The target was an acyl carrier protein from Streptomyces, a small protein of the kind that ferries growing acyl chains between enzymes.

Target sequence: MSEHSESYDTVVSVLVGKFQFVRDDLSPEVTVEEVGLDSLGRAEFALCLRQETGVAQDEDGLTGESTLADVARALAS

Starting nanobody: QVQLQESGGGLVEAGGSLRLSCLGSGLISSLRIVGWFRQAPGKEREFVASIMTSDGSTNYADSVKGRFTISRDNAKNTVYLQMSSLKPEDTAVYYCAGRQPGEPSVWGQGTQVTVSS

Predicted starting complex, target first:
Amino acid sequence: MSEHSESYDTVVSVLVGKFQFVRDDLSPEVTVEEVGLDSLGRAEFALCLRQETGVAQDEDGLTGESTLADVARALAS
Amino acid sequence: QVQLQESGGGLVEAGGSLRLSCLGSGLISSLRIVGWFRQAPGKEREFVASIMTSDGSTNYADSVKGRFTISRDNAKNTVYLQMSSLKPEDTAVYYCAGRQPGEPSVWGQGTQVTVSS
Repeated sequence: MSEHSESYDTVVSVLVGKFQFVRDDLSPEVTVEEVGLDSLGRAEFALCLRQETGVAQDEDGLTGESTLADVARALAS
Repeated sequence: QVQLQESGGGLVEAGGSLRLSCLGSGLISSLRIVGWFRQAPGKEREFVASIMTSDGSTNYADSVKGRFTISRDNAKNTVYLQMSSLKPEDTAVYYCAGRQPGEPSVWGQGTQVTVSS
């Protein structure tokens, strides 16, 4: 399996499991803002991802323009 | 549902310290995350610090790491932002915000912090 595929599955798992988003509404090209995360929601998401993976996110957290694919790529690096 | 009110802002000299408080009208522990944001004149609101209420995990903007500490006191239903080594660029209105799963964030009305040289 590619690292991107596993990382993306983790991103989706956190959004569905921790944030109660609907899996069918999520795709690699949607942005975190389009999903419905405001600036505090993005900070929460970054912490949840760190707790789940051990990979720290950027200081500003995710931007609203980050796609879910962008987030997954950052986790794989 | 939970309403947040900031306090503790004011005028302080550069290098000084200030502690902000964020008091909830309902239990702050019902919010999964509480955070501090700030907005300087003519700039967009920016993230400062956050704390997860379940386990106390924290996150900080790089511009404040080592100088600011977020903490909470459940007995007082309050989240704090301890600010030290303050700089004129820390001048802003500081907002407390909280969020629970499936709900929009709630925001306080803000408290002004002014750091003079």

The site was mostly helical. It combined hydrophobic target residues (F19, L40, A43, L47) with polar and charged ones (K18, D38, E44, R50, Q51). Numbering runs sequentially along each chain and follows no antibody scheme. All structures and binding effects here came from computation, not measurement.

The first mutant was I33V+N59D. In the binder's CDR1, I33 rested against target L40 and E44, while N59 in CDR2 lay against target L47. The pair outperformed the starting design in silico and became the running best. Both new residues kept the same partners, so the contacts did not explain the gain.

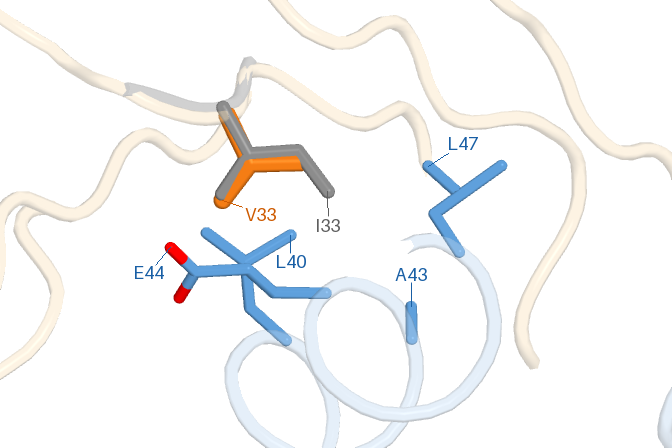
I33V, with the old side chain in gray, the new one in orange, and target L40, A43, E44 and L47 in blue. The close-ups each come from a single predicted structure, whose polar contacts are dashed; the text follows the consensus of the predictions, so the two can differ.

P101H+G102A changed two CDR3 residues that grazed target Q20, with P101 also near target K18. It underperformed the running best in silico. H101 still brushed Q20, A102 had no lasting contact, and binder R32 shifted its packing from target K18 to E44. Losing proline and glycine may have altered the loop's shape.

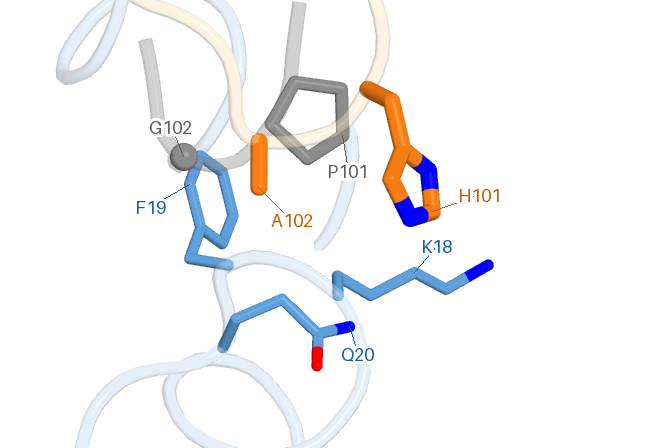
P101H+G102A near target K18, F19 and Q20.

R32N+M52L replaced an arginine that contacted target K18 and salt-bridged target E44, and a methionine lying on target L47 and C48. The swaps were predicted to stabilize the complex and were carried forward. N32 hydrogen-bonded to E44, and L52 stayed on L47. Binder R99 took over the hydrogen bond to K18's backbone, and binder S54 gained one to target Q51. Since R99 already paired with E44, a second arginine may have been unnecessary.

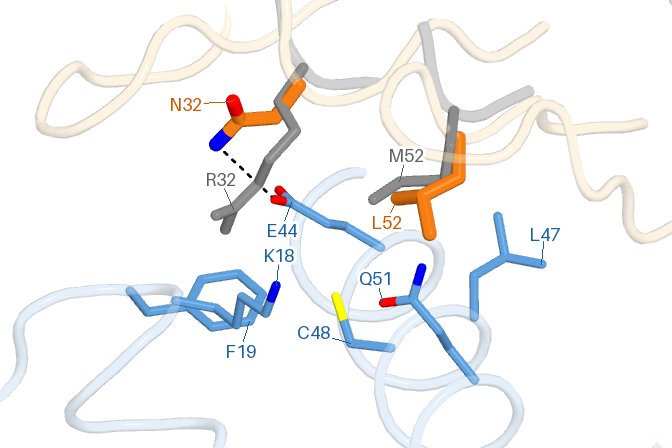
R32N+M52L with target K18, E44, L47, C48 and Q51.

N32M+D55H altered the hydrogen-bond partners of target E44 and Q51, respectively. In silico, it underperformed. M32 only skimmed the target, H55 leaned on Q51 without bonding, and binder S54 lost its bond to Q51 too. The missing polar contacts were the likely cost.

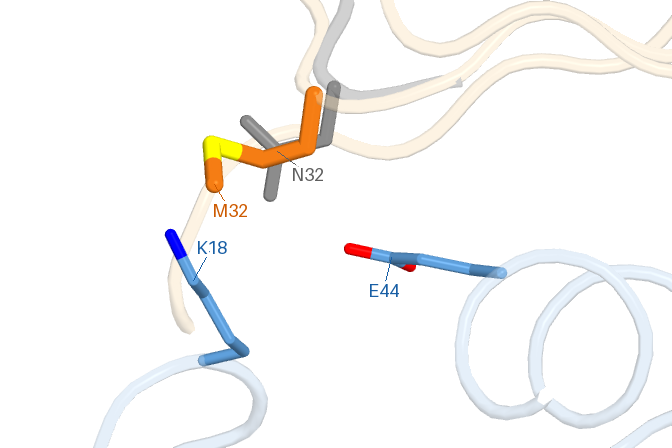
N32M beside target K18 and E44.

In V33I+R99G, the old valine sat on target L40 and E44, and the CDR3 arginine engaged target K18, F19 and E44. This mutant was predicted to destabilize the complex greatly. I33 added contact with target A43, but G99 merely grazed L40. Glycine could replace neither the arginine's charge nor its reach, which probably mattered most.

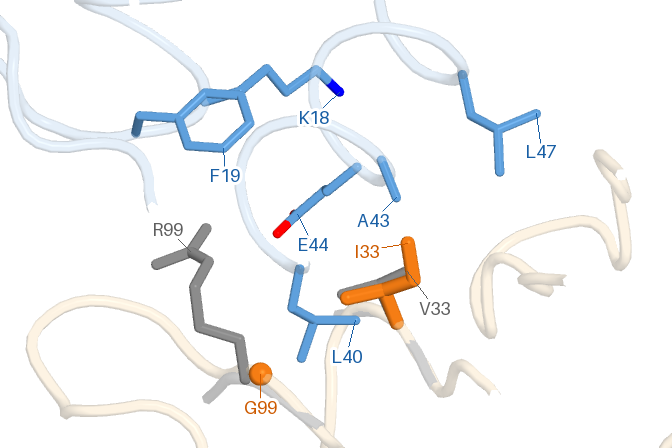
V33I+R99G with target K18, F19, L40, A43 and E44.

N32A+V33F changed CDR1 neighbours, one hydrogen-bonded to target E44 and the other nestled against target L40 and E44. It underperformed by a wide margin in silico. F33 spread onto target A43 and L47, but A32 could not bond to E44, and the CDR2 contacts rearranged. The extra bulk may have shifted the binder just as it lost a polar anchor.

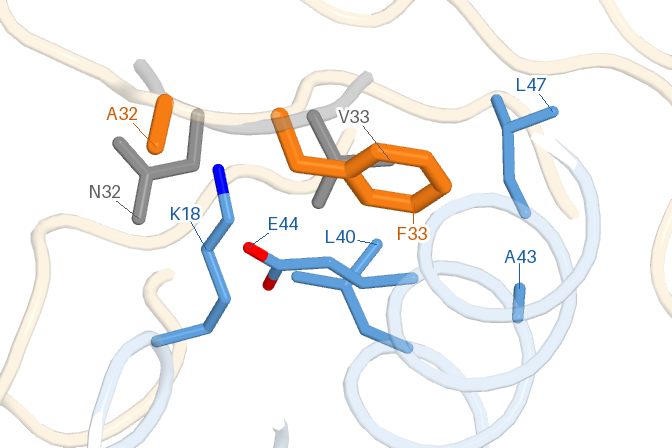
N32A+V33F with target L40, A43, E44 and L47.

Next came N32S+G35D, at that same partner of target E44 and at a glycine just touching target L40. The predicted destabilization was large. No reliable bound arrangement emerged, so new contacts could not be read. Placing a carboxylate beside the hydrophobic L40 was one plausible problem.

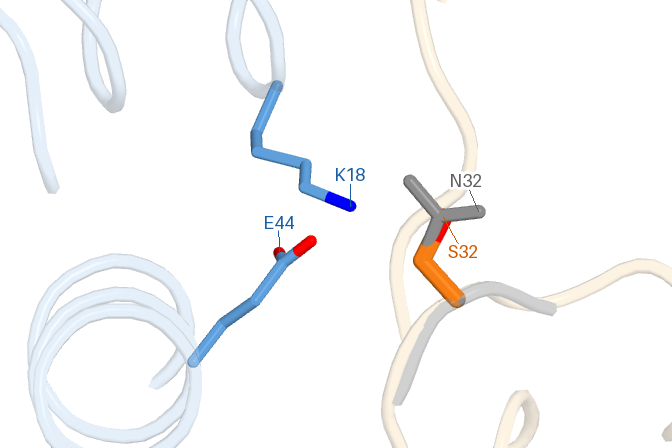
N32S laid onto the earlier design's pose, near target K18 and E44.

N32T+I51T+S105G involved all three CDRs. N32 bonded to target E44, I51 brushed target L47, and S105 bonded to target D38 while touching target L40. This mutant outperformed the running best in silico and replaced it. T32 kept the E44 bond, T51 remained peripheral, G105 gave up the D38 bond, and binder L52 gained contact with target C48. The D38 bond thus seemed dispensable, though no single swap could be credited.

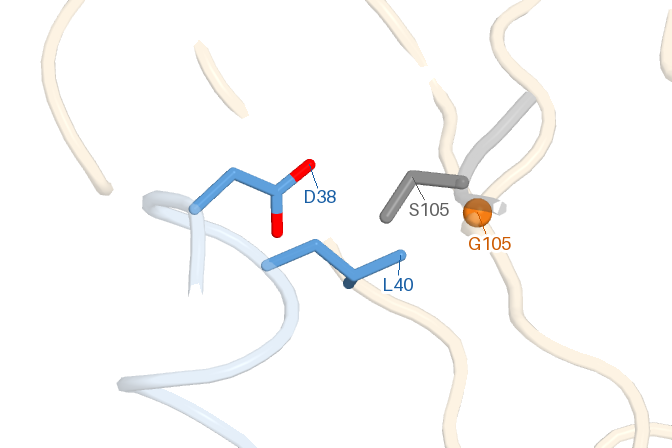
S105G beside target D38 and L40.

T32F+D59N+R99L replaced both polar partners of target E44, along with the aspartate on target L47. It underperformed severely in silico. The binder could not be placed with confidence, plausibly because two hydrophobic side chains left E44's charge unpaired.

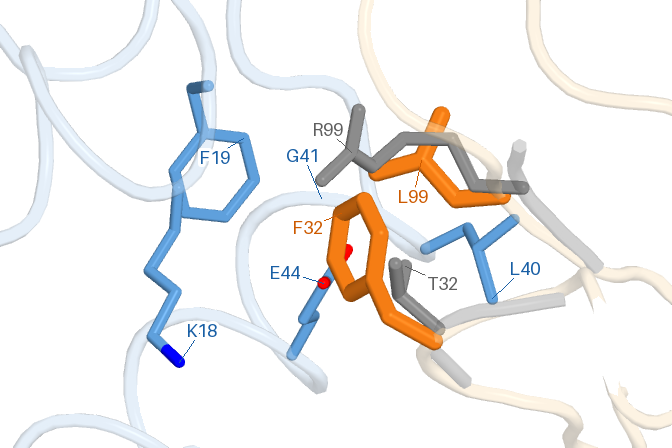
T32F+R99L laid onto the earlier design's pose, with target K18, F19, L40 and E44.

G35V+R99S changed the glycine near target L40 and the arginine spanning target K18, F19 and E44. The pair was predicted to be strongly destabilizing. V35 met target L40 and A43, while binder V33 lost its hold on L40. S99 hydrogen-bonded to E44, probably a poor substitute for the salt bridge and the K18 and F19 contacts.

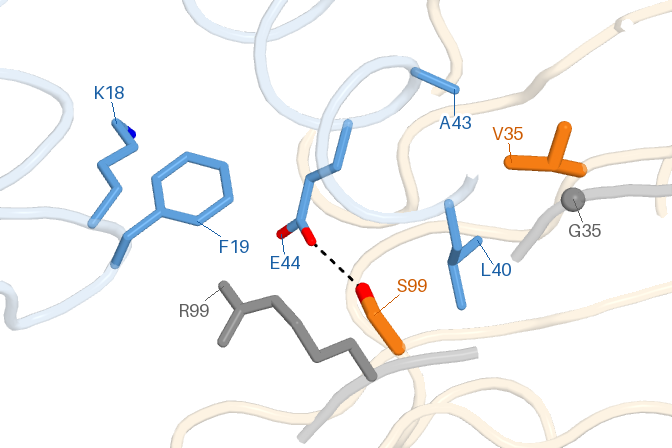
G35V+R99S with target K18, F19, L40, A43 and E44.

G35Y+A97L enlarged two small residues, the first grazing target L40 and the second resting on it. In silico, the mutant underperformed badly and gave no dependable complex. These small residues had probably been leaving room for L40.

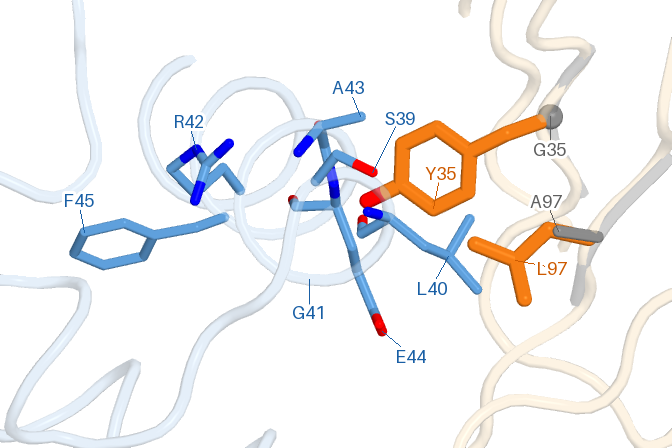
G35Y+A97L laid onto the earlier design's pose, along target S39 to F45.

With S50G+G98T, both old residues made only light contact, S50 with target A43 and L47, and G98 with target L40. The swaps were predicted to destabilize the complex sharply. Contacts changed too little to explain this, although threonine may have resisted a backbone shape that glycine allowed in CDR3.

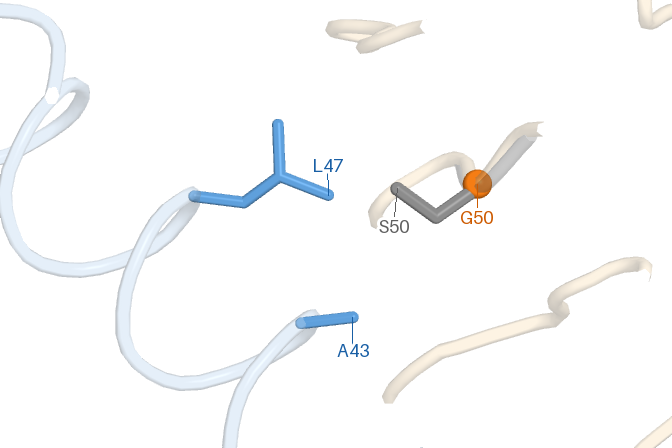
S50G near target A43 and L47.

V33I+S54G lengthened the valine on target L40 and E44 and removed a hydroxyl bonded to target Q51. It underperformed in silico. I33 again reached target A43, G54 made no stable contact, and binder S57 bonded to Q51 instead. Binder L52 and D55 both stopped packing against Q51, suggesting a looser fit around it.

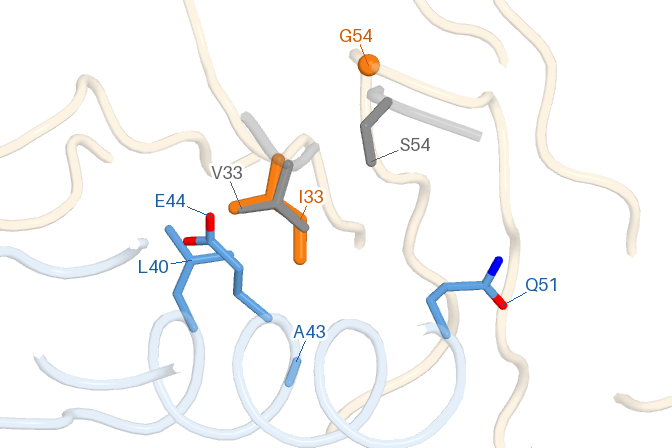
V33I+S54G with target L40, A43, E44 and Q51.

In S57D+D59H, the old serine skimmed target L47 and R50, and the aspartate lay on L47. A large destabilization was predicted. Yet D57 formed a salt bridge with R50, and both new residues packed against L47. Binder D55 lost its packing on target Q51, but the contacts gave no clear reason for so large a drop.

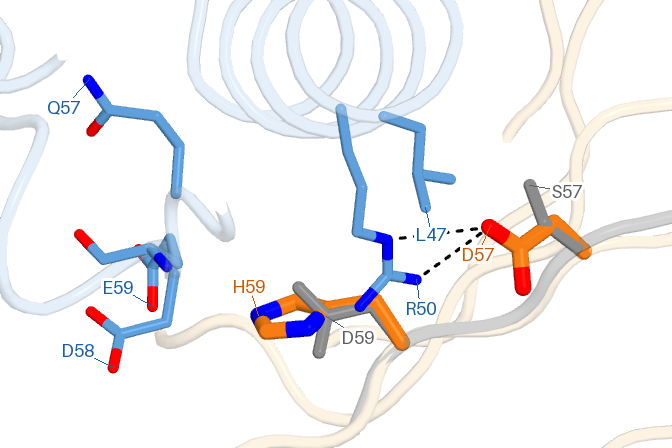
S57D+D59H near target L47, R50 and E59.

L52P+D55P+R99M replaced the leucine on target L47, C48 and Q51, the aspartate bonded to Q51, and the arginine paired with target E44. It heavily underperformed in silico, with no trustworthy bound structure. Two prolines could have distorted CDR2, and methionine offered E44 no charge.

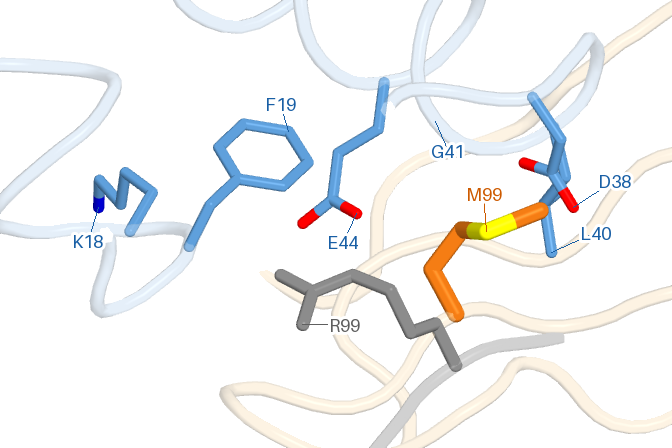
R99M laid onto the earlier design's pose, with target K18, F19, L40 and E44.

S54N+S57N+D59N put asparagines across CDR2, where S54 bonded to target Q51, S57 brushed target L47 and R50, and D59 rested on L47. The set was predicted to destabilize the complex. N54 kept the Q51 bond and binder N59 added one to target E59, but binder D55 again lost its packing on Q51, which may have outweighed the addition.

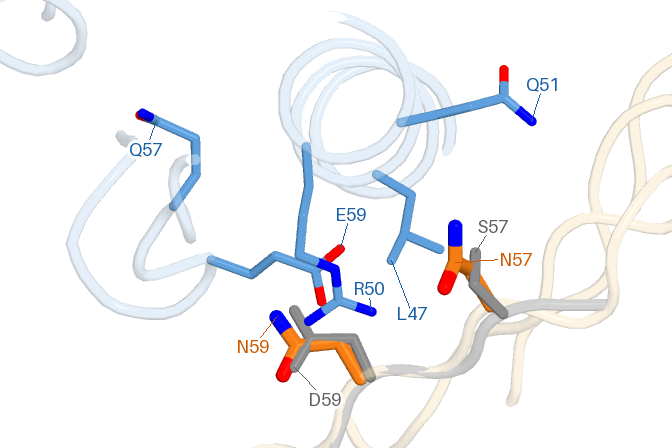
S57N+D59N with target L47, R50, Q51 and E59.

G98R+R99K changed a glycine at the edge of target L40 and the arginine holding target K18, F19 and E44. The mutant underperformed steeply in silico, and its position on the target was uncertain. Keeping positive charge was not enough here. Lysine may have lacked arginine's bonding geometry, or R98 may have disrupted the loop.

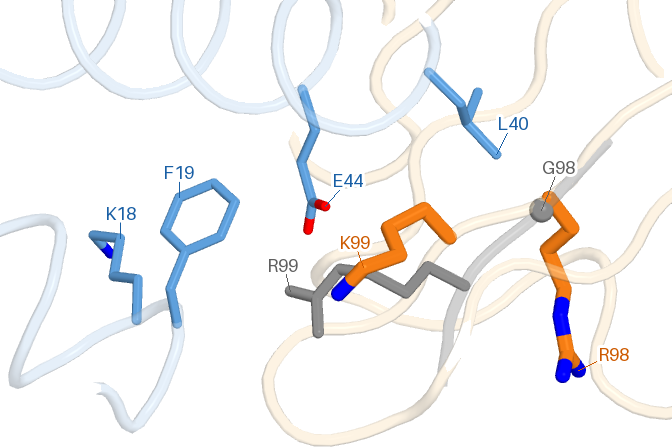
G98R+R99K laid onto the earlier design's pose, with target K18, F19, L40 and E44.

V33T+S50L+R99Y altered the valine on target L40 and E44, the serine near target A43 and L47, and the arginine salt-bridged to E44. These swaps were predicted to destabilize the complex substantially. Y99 covered target F19 and L40, L50 met A43, and T33 bonded to E44 as binder T32 let go. The new packing apparently could not make up for the lost salt bridge and the bond to target K18.

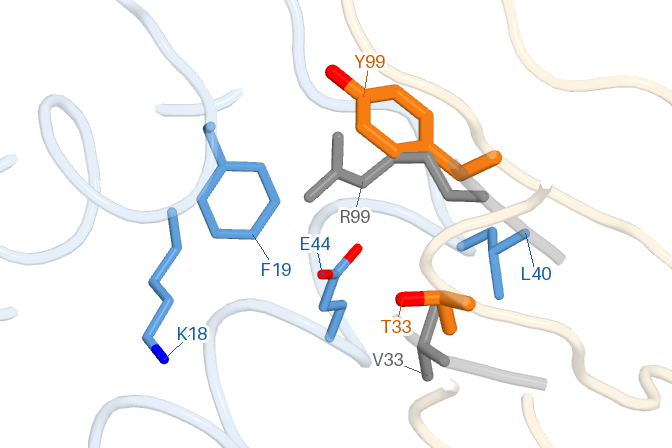
V33T+R99Y with target K18, F19, L40 and E44.

T32F+D55T exchanged residues hydrogen-bonded to target E44 and Q51, respectively. In silico, it greatly underperformed. F32 lay against target K18 and E44 without bonding, T55 scarcely reached Q51, and binder L52 and S54 lost their Q51 contacts. Even with binder R99 intact, these polar contacts appeared to matter.

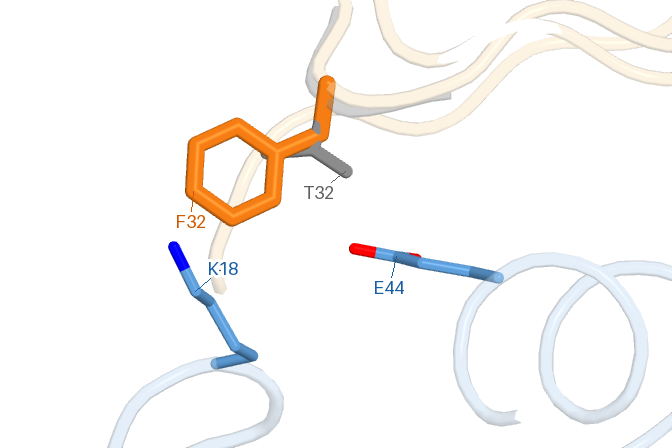
T32F beside target K18 and E44.

The best design overall was the one produced by N32T+I51T+S105G. Relative to the start it carried R32T+I33V+I51T+M52L+N59D+S105G, and it far outperformed that design in silico, with a confidently predicted interface.

Final nanobody: QVQLQESGGGLVEAGGSLRLSCLGSGLISSLTVVGWFRQAPGKEREFVASTLTSDGSTDYADSVKGRFTISRDNAKNTVYLQMSSLKPEDTAVYYCAGRQPGEPGVWGQGTQVTVSS

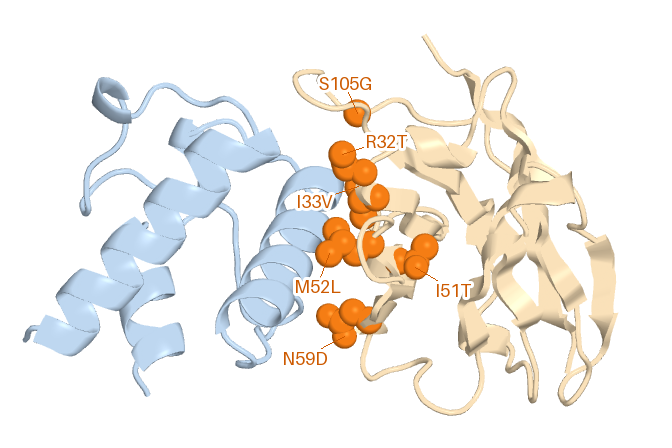
The final complex, with the target in pale blue, the binder in pale orange, and side chains that differ from the start as orange spheres.

The predictions favored a binder that gave target E44 two partners: a small polar residue at position 32, threonine or asparagine, and arginine at 99, which also reached target K18 and F19. Every mutant lacking R99 fared far worse, though each carried other swaps too. Target L40 was best surrounded by binder V33, F37, A97 and W107, with glycines kept at 35 and 98, while binder F47 covered target A43. In CDR2, the favored arrangement put L52 and D59 against target L47, hydrogen bonds from S54 and D55 to target Q51, and one from the T58 backbone to target R50.

The predictions disfavored mutants that added bulk around target L40, put a nonpolar residue at binder position 32, or loosened the contacts around target Q51. New salt bridges or hydrogen bonds to target R50 and E59 did not rescue the mutants that made them.